The target is an ABM domain-containing protein from Bacillota. Its binding site centres on a mostly helical stretch that mixes acidic and amide side chains with leucines, flanked by a tyrosine from another helix and by hydrophobic residues on nearby strands. The binder is an antibody Fv. Every structure described here, and every gain, loss or tie in binding, is computed rather than measured.

Target: MAIRKEKFTMIKVAAQNNIKADKIDEFIAIAKNLVAETRKYDAGCVRYELLQDVKNPQLLTMLEEWDDQEALNNHLLSQHFKDAMATFAGYLEKPGEINLYKTLA

Starting design: VH: EVQLVQSGAEVKKPGASVKVSCKASGYTFTRYVIHWVRQAPGQGLEWIGGILPQRGGTIYRRKFQGRVTMTADTSTSTVYMELSSLRSEDTAVYYCARLTPIGLNYWGQGTLVTVSS VL: DVQVTQSPSSLSASVGDRVTITCRSSQSPQNPYLPNGVSWYLHKPGKAPQLLIYETSNRASGVPDRFSGSGSGTDFTLTISSLQPEDFATYYCMQFDIADTTFGQGTKVEIK

Backbone model:
Amino acid sequence: MAIRKEKFTMIKVAAQNNIKADKIDEFIAIAKNLVAETRKYDAGCVRYELLQDVKNPQLLTMLEEWDDQEALNNHLLSQHFKDAMATFAGYLEKPGEINLYKTLA
Amino acid sequence: EVQLVQSGAEVKKPGASVKVSCKASGYTFTRYVIHWVRQAPGQGLEWIGGILPQRGGTIYRRKFQGRVTMTADTSTSTVYMELSSLRSEDTAVYYCARLTPIGLNYWGQGTLVTVSS
Amino acid sequence: DVQVTQSPSSLSASVGDRVTITCRSSQSPQNPYLPNGVSWYLHKPGKAPQLLIYETSNRASGVPDRFSGSGSGTDFTLTISSLQPEDFATYYCMQFDIADTTFGQGTKVEIK
């Protein structure tokens, strides 16, 4: 019997970043381009949203939803993701916190 | 059904380059990474790198950086792995494989590359 | 560089024996988007490798119940509960970590 992709295994991601105060606008501009490129080109992207904490403008989160881990892995290899990550490295106060979730309910 | 069909065996001299092809069928070619893995005689499996055909995203094992180039031709659903500056220790069977959420579960038949003077 | 070490490098066993192979990596995947764990492959001469276990403990479709996987962190185990003649092969674990994706050196299982 052939191995089959499980249709119910979606991956949710919360990628939280603490951005230097003087780099917030630059980060947002680059992140908006990343959102547009991801939605356009990355198969299996269900959700890709940039969020800013209502109390802390330096806390910016990418909220993501992918069909499966393979879709997310392909995103990590895309040029638009690699370009964004390279630029973001200089904007962060500390390493980003990334958490992956499977949906249980 | 997913199939990966590789080009035939190659014999090369040290210092030359080799380009191995892997033609994919049975799935949306541009959406999935093709990995390359080799096995030298008497040795284990060695991961070389991978390519996402859609926009040419590549990742290479550090050991091969600078000697390996992976490309894709979406019109023929074919990826290529080129290894330059060949040495005798590059003699191996080279496999392409498709990564899925559960791992490397679709493999080509392998291509023997022999490097000898 | 990540190193993935299997133990033993080879073994001889009889049909019906319980076989245990271990896999230890020098560090877990460093990319925060990647889950921890290993996959296990069976490789016979002249054939392409075959996926047995994914995400540490899940059997791939069509893989017999005698194969099981376990482990966490950097230490993982493949168990064959009752060795069969067709299980003569070399077994590899693999840790996926983008550029640091690494196979273990392999464990050759020979039937006595």
């Amino acid at each position: 019997m052939a191995i089959r992709k499980e249709k119910f295994t979606m991956i949710k991601v919360a990628a939280q970043n603490n951005i230097k105060a003087d780099k917030i606008d630059e980060f947002i501009a680059i992140a908006k381009n990343l959102v547009a490129e991801t939605r356009k080109y990355d198969a299996g992207c269900v959700r890709y949203e940039l969020l800013q904490d209502v109390k802390n403008p330096q806390l910016l989160t990418m909220l993501e939803e992918w069909d499966d881990q393979e879709a997310l892995n392909n995103h990590l290899l895309s040029q638009h993701f690699k370009d964004a990550m390279a630029t973001f490295a200089g904007y962060l106060e500390k390493p980003g916190e990334i958490n992956l979730y499977k949906t249980l309910a | 059904e997913v199939q990966l069909v590789q080009s035939g065996a190659e014999v090369k001299k040290p210092g030359a380059s080799v380009k191995v092809s892997c033609k994919a069928s049975g799935y949306t070619f541009t959406r999935y990474v093709i990995h390359w893995v080799r096995q030298a005689p008497g040795q284990g499996l060695e991961w070389i790198g991978g390519i996402l055909p859609q926009r040419g995203g590549t990742i290479y094992r550090r050991k091969f950086q600078g000697r390996v180039t992976m490309t894709a031709d979406t019109s023929t659903s074919t990826v290529y792995m080129e290894l330059s500056s060949l040495r005798s220790e590059d003699t191996a069977v080279y496999y392409c494989a498709r990564l899925t959420p559960i791992g490397l579960n679709y493999w080509g038949q392998g291509t023997l590359v022999t490097v000898s003077s | 560089d990540v190193q993935v070490t299997q133990s033993p490098s080879s073994l001889s066993a009889s049909v019906g024996d319980r076989v245990t192979i271990t896999c230890r990596s020098s560090q877990s995947p460093q990319n925060p988007y990647l889950p921890n764990g290993v996959s296990w492959y069976l490789h016979k001469p002249g054939k392409a490798p075959q996926l047995l276990i994914y995400e540490t403990s899940n059997r791939a479709s069509g893989v017999p119940d005698r194969f099981s996987g376990s482990g966490s962190g950097t230490d993982f185990t493949l168990t064959i509960s009752s060795l069969q003649p067709e299980d003569f092969a070399t077994y590899y674990c693999m840790q996926f970590d983008i550029a640091d994706t690494t196979f273990g050196q392999g464990t050759k299982v020979e039937i006595k």

Binder residues are marked HC (heavy chain) or LC (light chain), and unmarked residues belong to the target. Numbering runs sequentially along each chain and follows no antibody scheme. Each trial makes its swaps on the current lead, which at first is the starting design.

## Trial 1: HC R55L

Problem: In CDR-H2, HC R55 forms a salt bridge with target E37 and rests against Y41. How does HC R55L rate as a change to binding?

Solution: Very harmful, the prediction says. The variant has no reliable bound structure. Leucine keeps some hydrocarbon surface but lacks arginine's reach and charge, which probably matter beside the acidic E37.

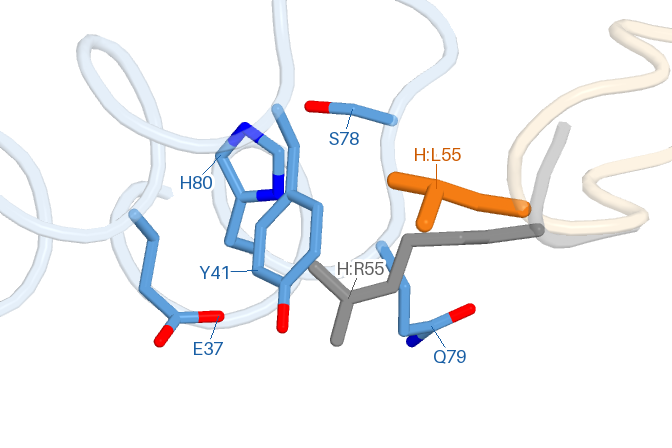
HC R55L beside target E37, Y41 and H80, with the old side chain gray, the new one orange and target residues blue. In every panel, a dashed line is a polar contact in that particular model; the description keeps to bonds found in a majority of the models.

## Trial 2: LC Y33I

Problem: LC Y33, in CDR-L1, nestles among target V13, L72, L76, F81 and I98 and has a backbone hydrogen bond with Q69. Does LC Y33I leave binding increased, decreased or unchanged?

Solution: Sharply decreased, as computed. The antibody can no longer be placed with confidence. Isoleucine is hydrophobic too, but its short, branched side chain presumably cannot span the patch as a ring does.

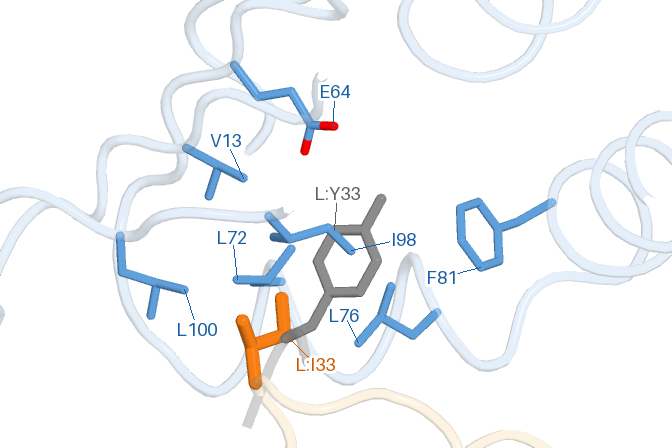
LC Y33I among target V13, L72, L76, F81 and I98.

## Trial 3: LC F96Q

Problem: LC F96, in CDR-L3, lies against target N73. Is binding diminished in the LC F96Q variant?

Solution: Yes, it is predicted to weaken, and the new contacts are uncertain. Glutamine could in principle hydrogen-bond with asparagine, but the flat, rigid ring may give N73 a better surface to rest on.

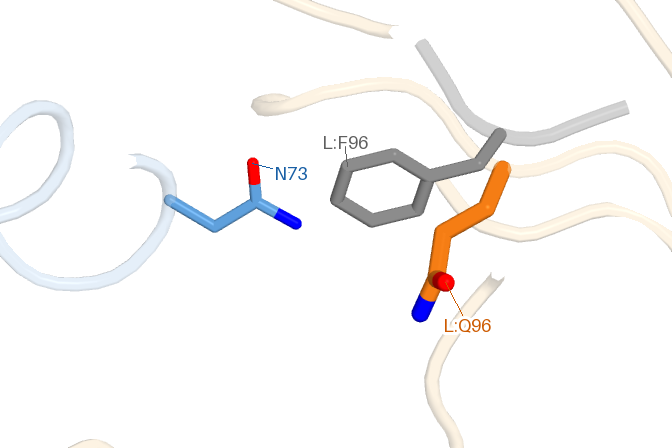
LC F96Q next to target N73.

## Trial 4: HC N105K and LC Y33F

Problem: HC N105, in CDR-H3, has no lasting target contact, while LC Y33 occupies the hydrophobic patch. How does HC N105K with LC Y33F rate?

Solution: Most likely very harmful, by the computed estimate, and no dependable pose emerges. Losing the tyrosine hydroxyl may matter, or the added charge may disturb CDR-H3. The paired swaps leave the cause open.

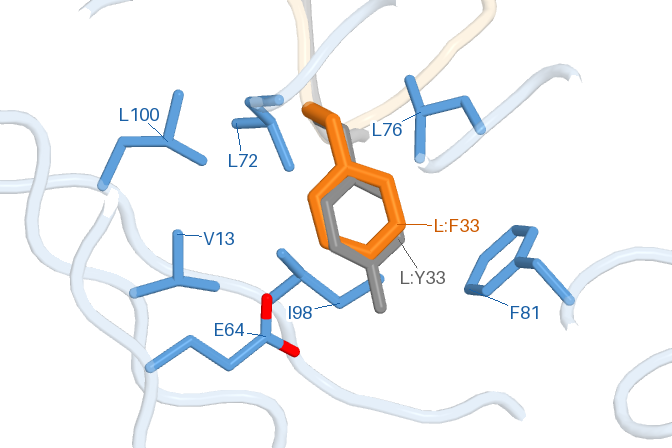
LC Y33F among target V13, E64, L72, L76 and F81.

## Trial 5: HC Y32R

Problem: HC Y32, in CDR-H1, leans on target E70. Is binding increased, decreased or unchanged by HC Y32R?

Solution: Essentially unchanged in the prediction, so the starting design remains the current lead. Arginine keeps the E70 contact and adds a salt bridge to it, while HC P101 reaches F8. The cost of pulling water off both charges may cancel their attraction.

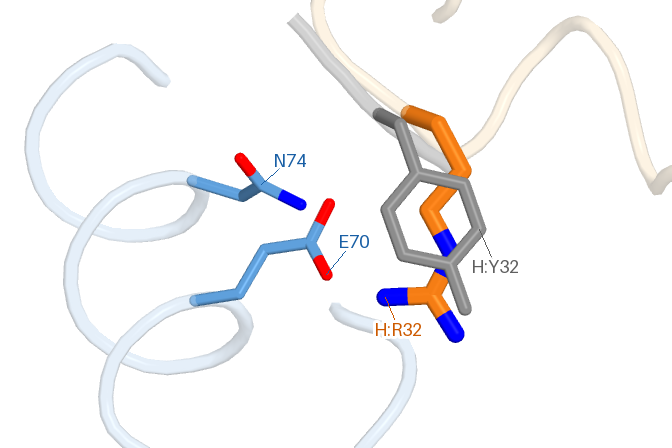
HC Y32R with target E70 and N74.

## Trial 6: HC G57D

Problem: HC G57, in CDR-H2, only grazes target L77. Is binding diminished in the HC G57D variant?

Solution: No, predicted binding is enhanced, and this variant becomes the current lead. Aspartate settles against S78 and Q79, and LC L34 gains contact with L76. A short polar side chain seems to suit this polar spot, covering surface that glycine cannot reach.

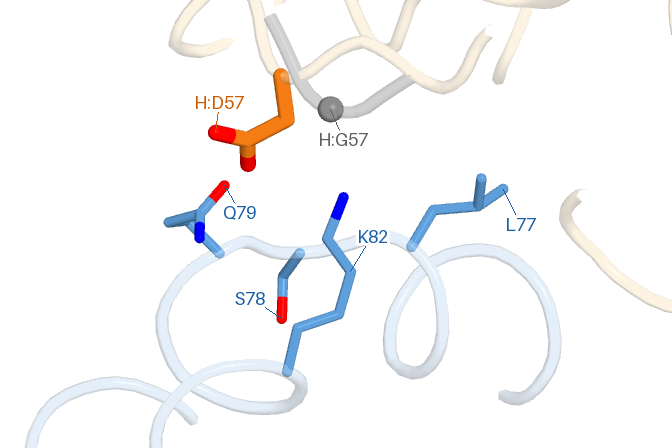
HC G57D near target L77, S78, Q79 and K82.

## Trial 7: HC V33I and HC G103S

Problem: HC V33, in CDR-H1, touches target N74 and L77, whereas HC G103, in CDR-H3, has no consistent partner. How does HC V33I with HC G103S rate?

Solution: Beneficial, by prediction, and both swaps join the current lead. Isoleucine retains L77 but not N74, and HC D57 now also meets L77. Serine lies against E70 and hydrogen-bonds to it, while HC R98 loses its salt bridge there. Better enclosure of L77 or the new hydrogen bond could be responsible, but neither swap is tested alone.

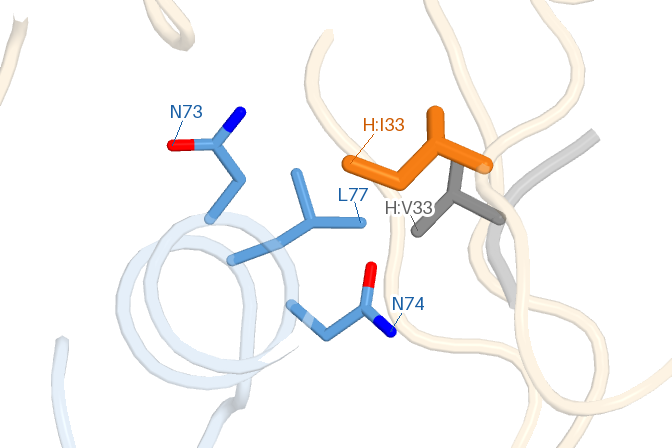
HC V33I beside target N73, N74 and L77.

## Trial 8: HC R55I

Problem: In the current lead, HC R55 pairs with target E37, rests on Y41 and hydrogen-bonds to H80. Does HC R55I increase binding, decrease it or leave it unchanged?

Solution: Modelled binding decreases steeply, with no trustworthy pose to inspect. Isoleucine fares as leucine does, suggesting that hydrophobic bulk cannot replace a long side chain with a charged, hydrogen-bonding tip.

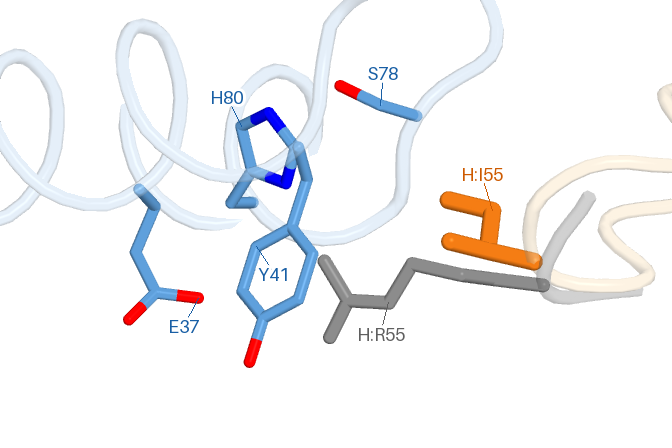
HC R55I with target E37, Y41, S78 and H80.

## Trial 9: LC S61F

Problem: LC S61, in CDR-L2, just brushes target R4. Does LC S61F diminish binding?

Solution: No, it is expected to stay about level, and the swap is not kept. Phenylalanine finds no stable partner. HC P101 gains contact with E6, while HC I102 loses Q69 and LC Y33 loses V13. The position probably lies too far out for a ring to help.

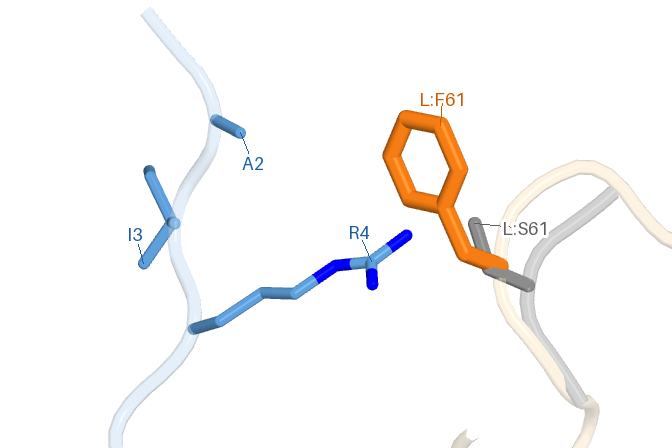
LC S61F near target A2, I3 and R4.

## Trial 10: HC L52N and LC P35G

Problem: HC L52, in CDR-H2, sits against target N74, and LC P35, in CDR-L1, against Q69. How does HC L52N with LC P35G rate?

Solution: Harmful, as modelled. Asparagine touches N74 and L77 and hydrogen-bonds to the N74 backbone, but glycine lets go of Q69. The hydrogen bonds from HC R55 to H80 and from LC Y33 to Q69 also disappear. A looser CDR-L1 may outweigh the new contacts, although either swap could be at fault.

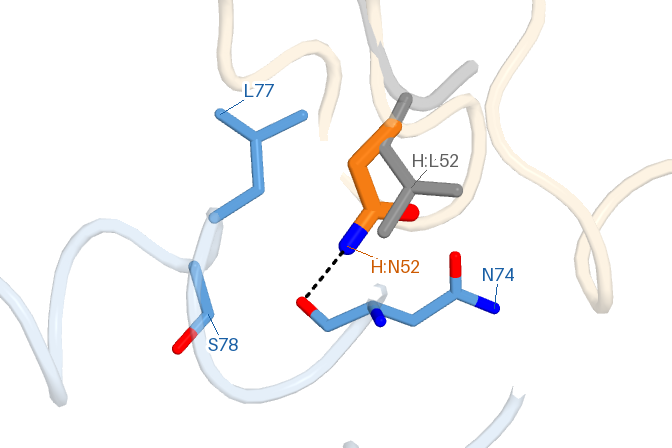
HC L52N beside target N74, L77 and S78.

## Trial 11: LC S61D

Problem: LC S61D puts a negative charge where serine lightly touches target R4. Is binding increased, decreased or unchanged?

Solution: About unchanged, by computation, so serine stays. Aspartate also only skims R4, and HC I102 loses contact with Q69. Opposite charges apparently offer little when they meet so loosely.

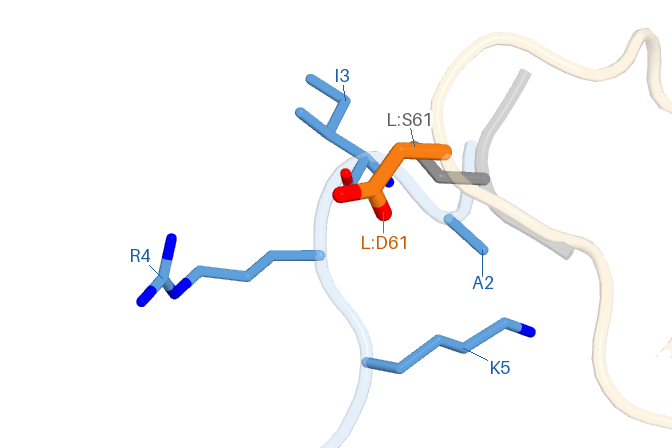
LC S61D near target A2, I3, R4 and K5.

## Trial 12: LC P35K

Problem: The ring of LC P35 rests on target Q69. Is binding diminished in the LC P35K variant?

Solution: Yes, predicted binding falls. Lysine makes no lasting contact, and the backbone hydrogen bond between LC Y33 and Q69 is lost, as in the variant with glycine here. Proline likely both supplies a contact and shapes the loop.

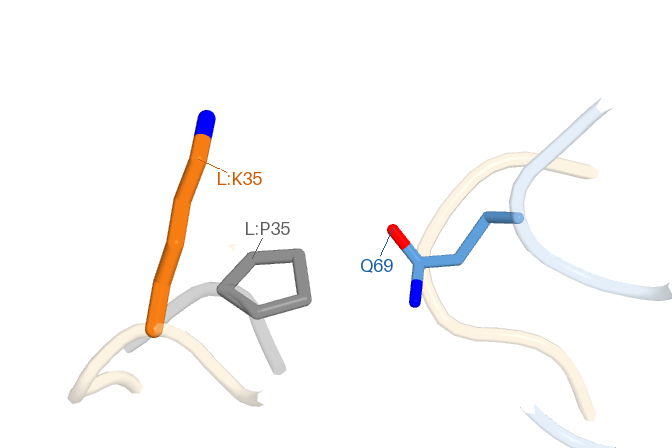
LC P35K next to target Q69.

## Trial 13: HC L104A

Problem: HC L104, in CDR-H3, has no regular contact with the target. How does HC L104A rate?

Solution: Neutral, most likely, as the computed result hardly moves, and the current lead stands. Alanine does not engage the target either, so leucine's extra bulk seems dispensable for the interface.

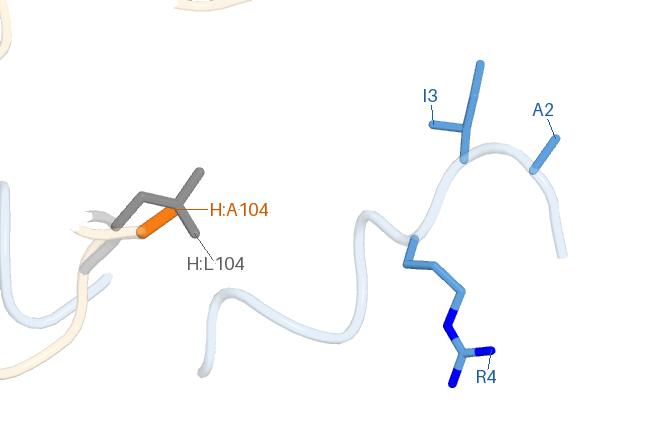
HC L104A with target A2, I3 and R4.

## Trial 14: LC P35K and LC G37E

Problem: LC P35 touches target Q69, while LC G37, in the same loop, has no steady partner. Does LC P35K with LC G37E leave binding increased, decreased or unchanged?

Solution: Greatly decreased, in the prediction. Neither new residue holds on to the target, and LC Y33 again loses its bond with Q69. Since LC P35K alone costs less, glutamate appears to add harm, perhaps because the loop needs glycine's small size or backbone freedom.

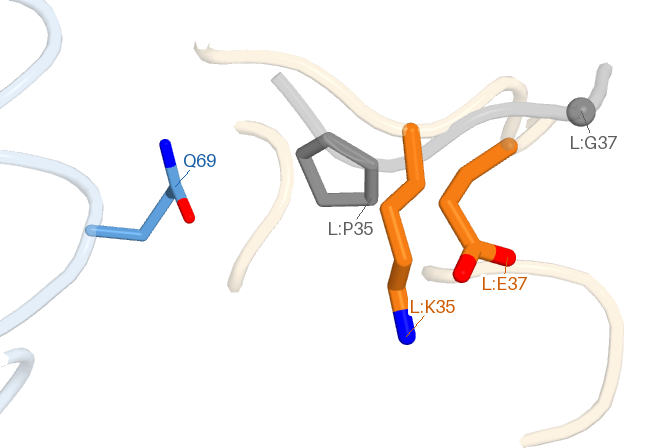
LC P35K and LC G37E with target Q69.

## Trial 15: HC L52F

Problem: HC L52 lies against target N74. Is binding diminished in the HC L52F variant?

Solution: Yes, it is predicted to drop severely. Phenylalanine still touches N74, but LC I98 loses contact with target L77. The larger ring may nudge the partners out of register, though the contacts alone do not explain so large a loss.

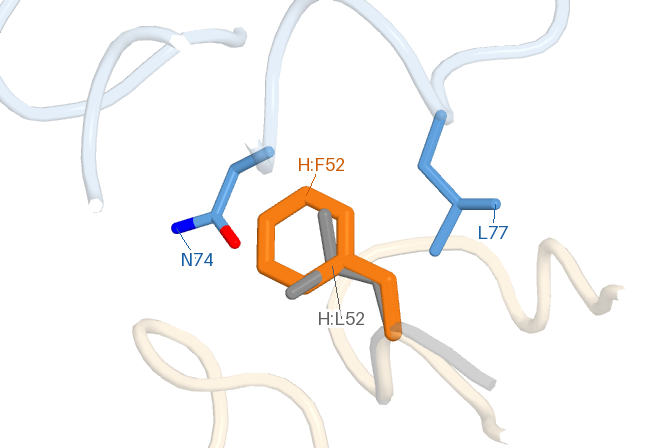
HC L52F beside target N74 and L77.

## Trial 16: HC P101G

Problem: In the current lead, HC P101 in CDR-H3 makes only glancing contact with target N73. How does HC P101G rate?

Solution: Highly beneficial, by prediction, and the variant becomes the current lead. Glycine forms backbone hydrogen bonds with E70 and N73, and HC L99 comes against N73. HC R55 loses its bond to H80, and LC Y33 loses its Q69 bond and L72 contact. Removing proline frees a backbone NH and adds flexibility, which plausibly lets the loop fit the helix closely enough to outweigh those losses.

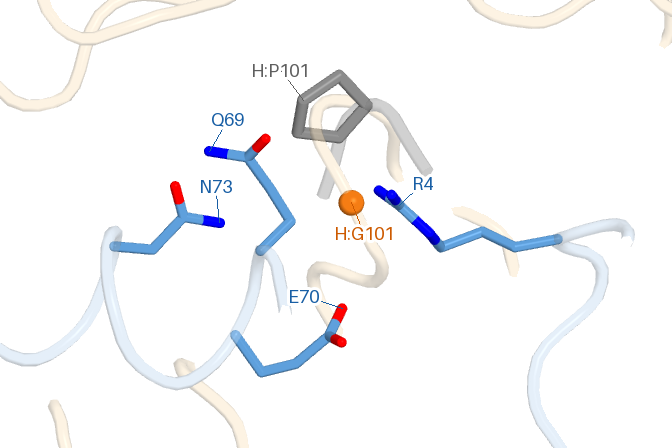
HC P101G with target R4, Q69, E70 and N73.

## Trial 17: HC T100A

Problem: HC T100, in CDR-H3, scarcely reaches target E70. Is binding increased, decreased or unchanged by HC T100A?

Solution: Roughly unchanged, as computed, so threonine stays. Alanine meets E70 just as faintly. LC Y33 recovers its Q69 bond and L72 contact, while HC I102 loses Q69 and LC L34 loses L76. These shifts may simply balance.

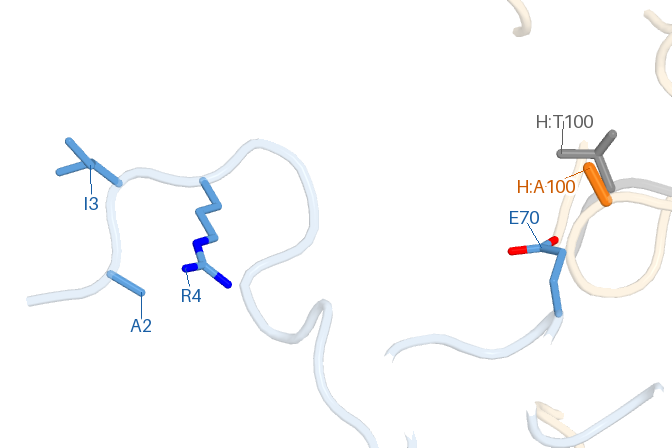
HC T100A near target A2, I3, R4 and E70.

## The resulting design

The best design overall comes from trial 16. It carries HC V33I, HC G57D, HC P101G and HC G103S with an unaltered light chain, and is predicted to bind far better than the start.

Final design: VH: EVQLVQSGAEVKKPGASVKVSCKASGYTFTRYIIHWVRQAPGQGLEWIGGILPQRGDTIYRRKFQGRVTMTADTSTSTVYMELSSLRSEDTAVYYCARLTGISLNYWGQGTLVTVSS VL: DVQVTQSPSSLSASVGDRVTITCRSSQSPQNPYLPNGVSWYLHKPGKAPQLLIYETSNRASGVPDRFSGSGSGTDFTLTISSLQPEDFATYYCMQFDIADTTFGQGTKVEIK

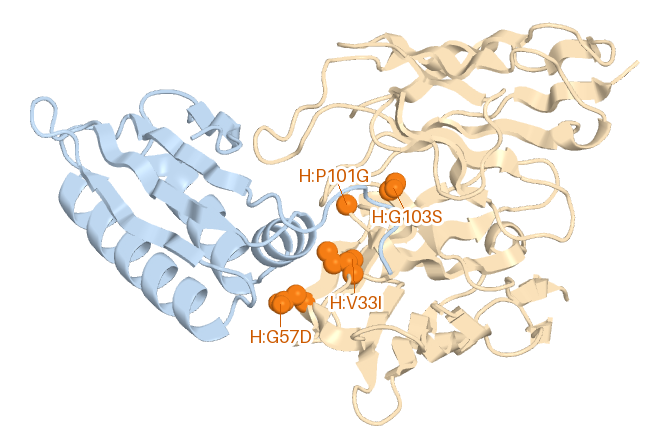
The final complex, with the target pale blue, the binder pale orange and the side chains that differ from the start as orange spheres.

## What this target wants

The predictions favor tyrosine at LC 33 against target V13, L76, F81 and I98, supported by proline at LC 35 on Q69. They also favor phenylalanine at LC 96, leucine at HC 52 against N74, and arginine at HC 55 beside Y41, although its E37 salt bridge is absent from the final model.

Around target L77, they favor aliphatic cover from HC I33, HC I59 and LC I98, with aspartate at HC 57 hydrogen-bonding to the Q79 backbone. E70 and N73 are best met by the backbone of glycine at HC 101. HC I33 and HC S103 have support only as a pair.

The computed results argue against aliphatic replacements at HC 55 or LC 33, an aromatic ring at HC 52, and charged residues at LC 35 and probably LC 37. The swaps tried at HC 32, HC 100, HC 104 and LC 61 make little difference. Rigidity is best judged loop by loop: the predictions favor keeping proline at LC 35 and giving it up at HC 101.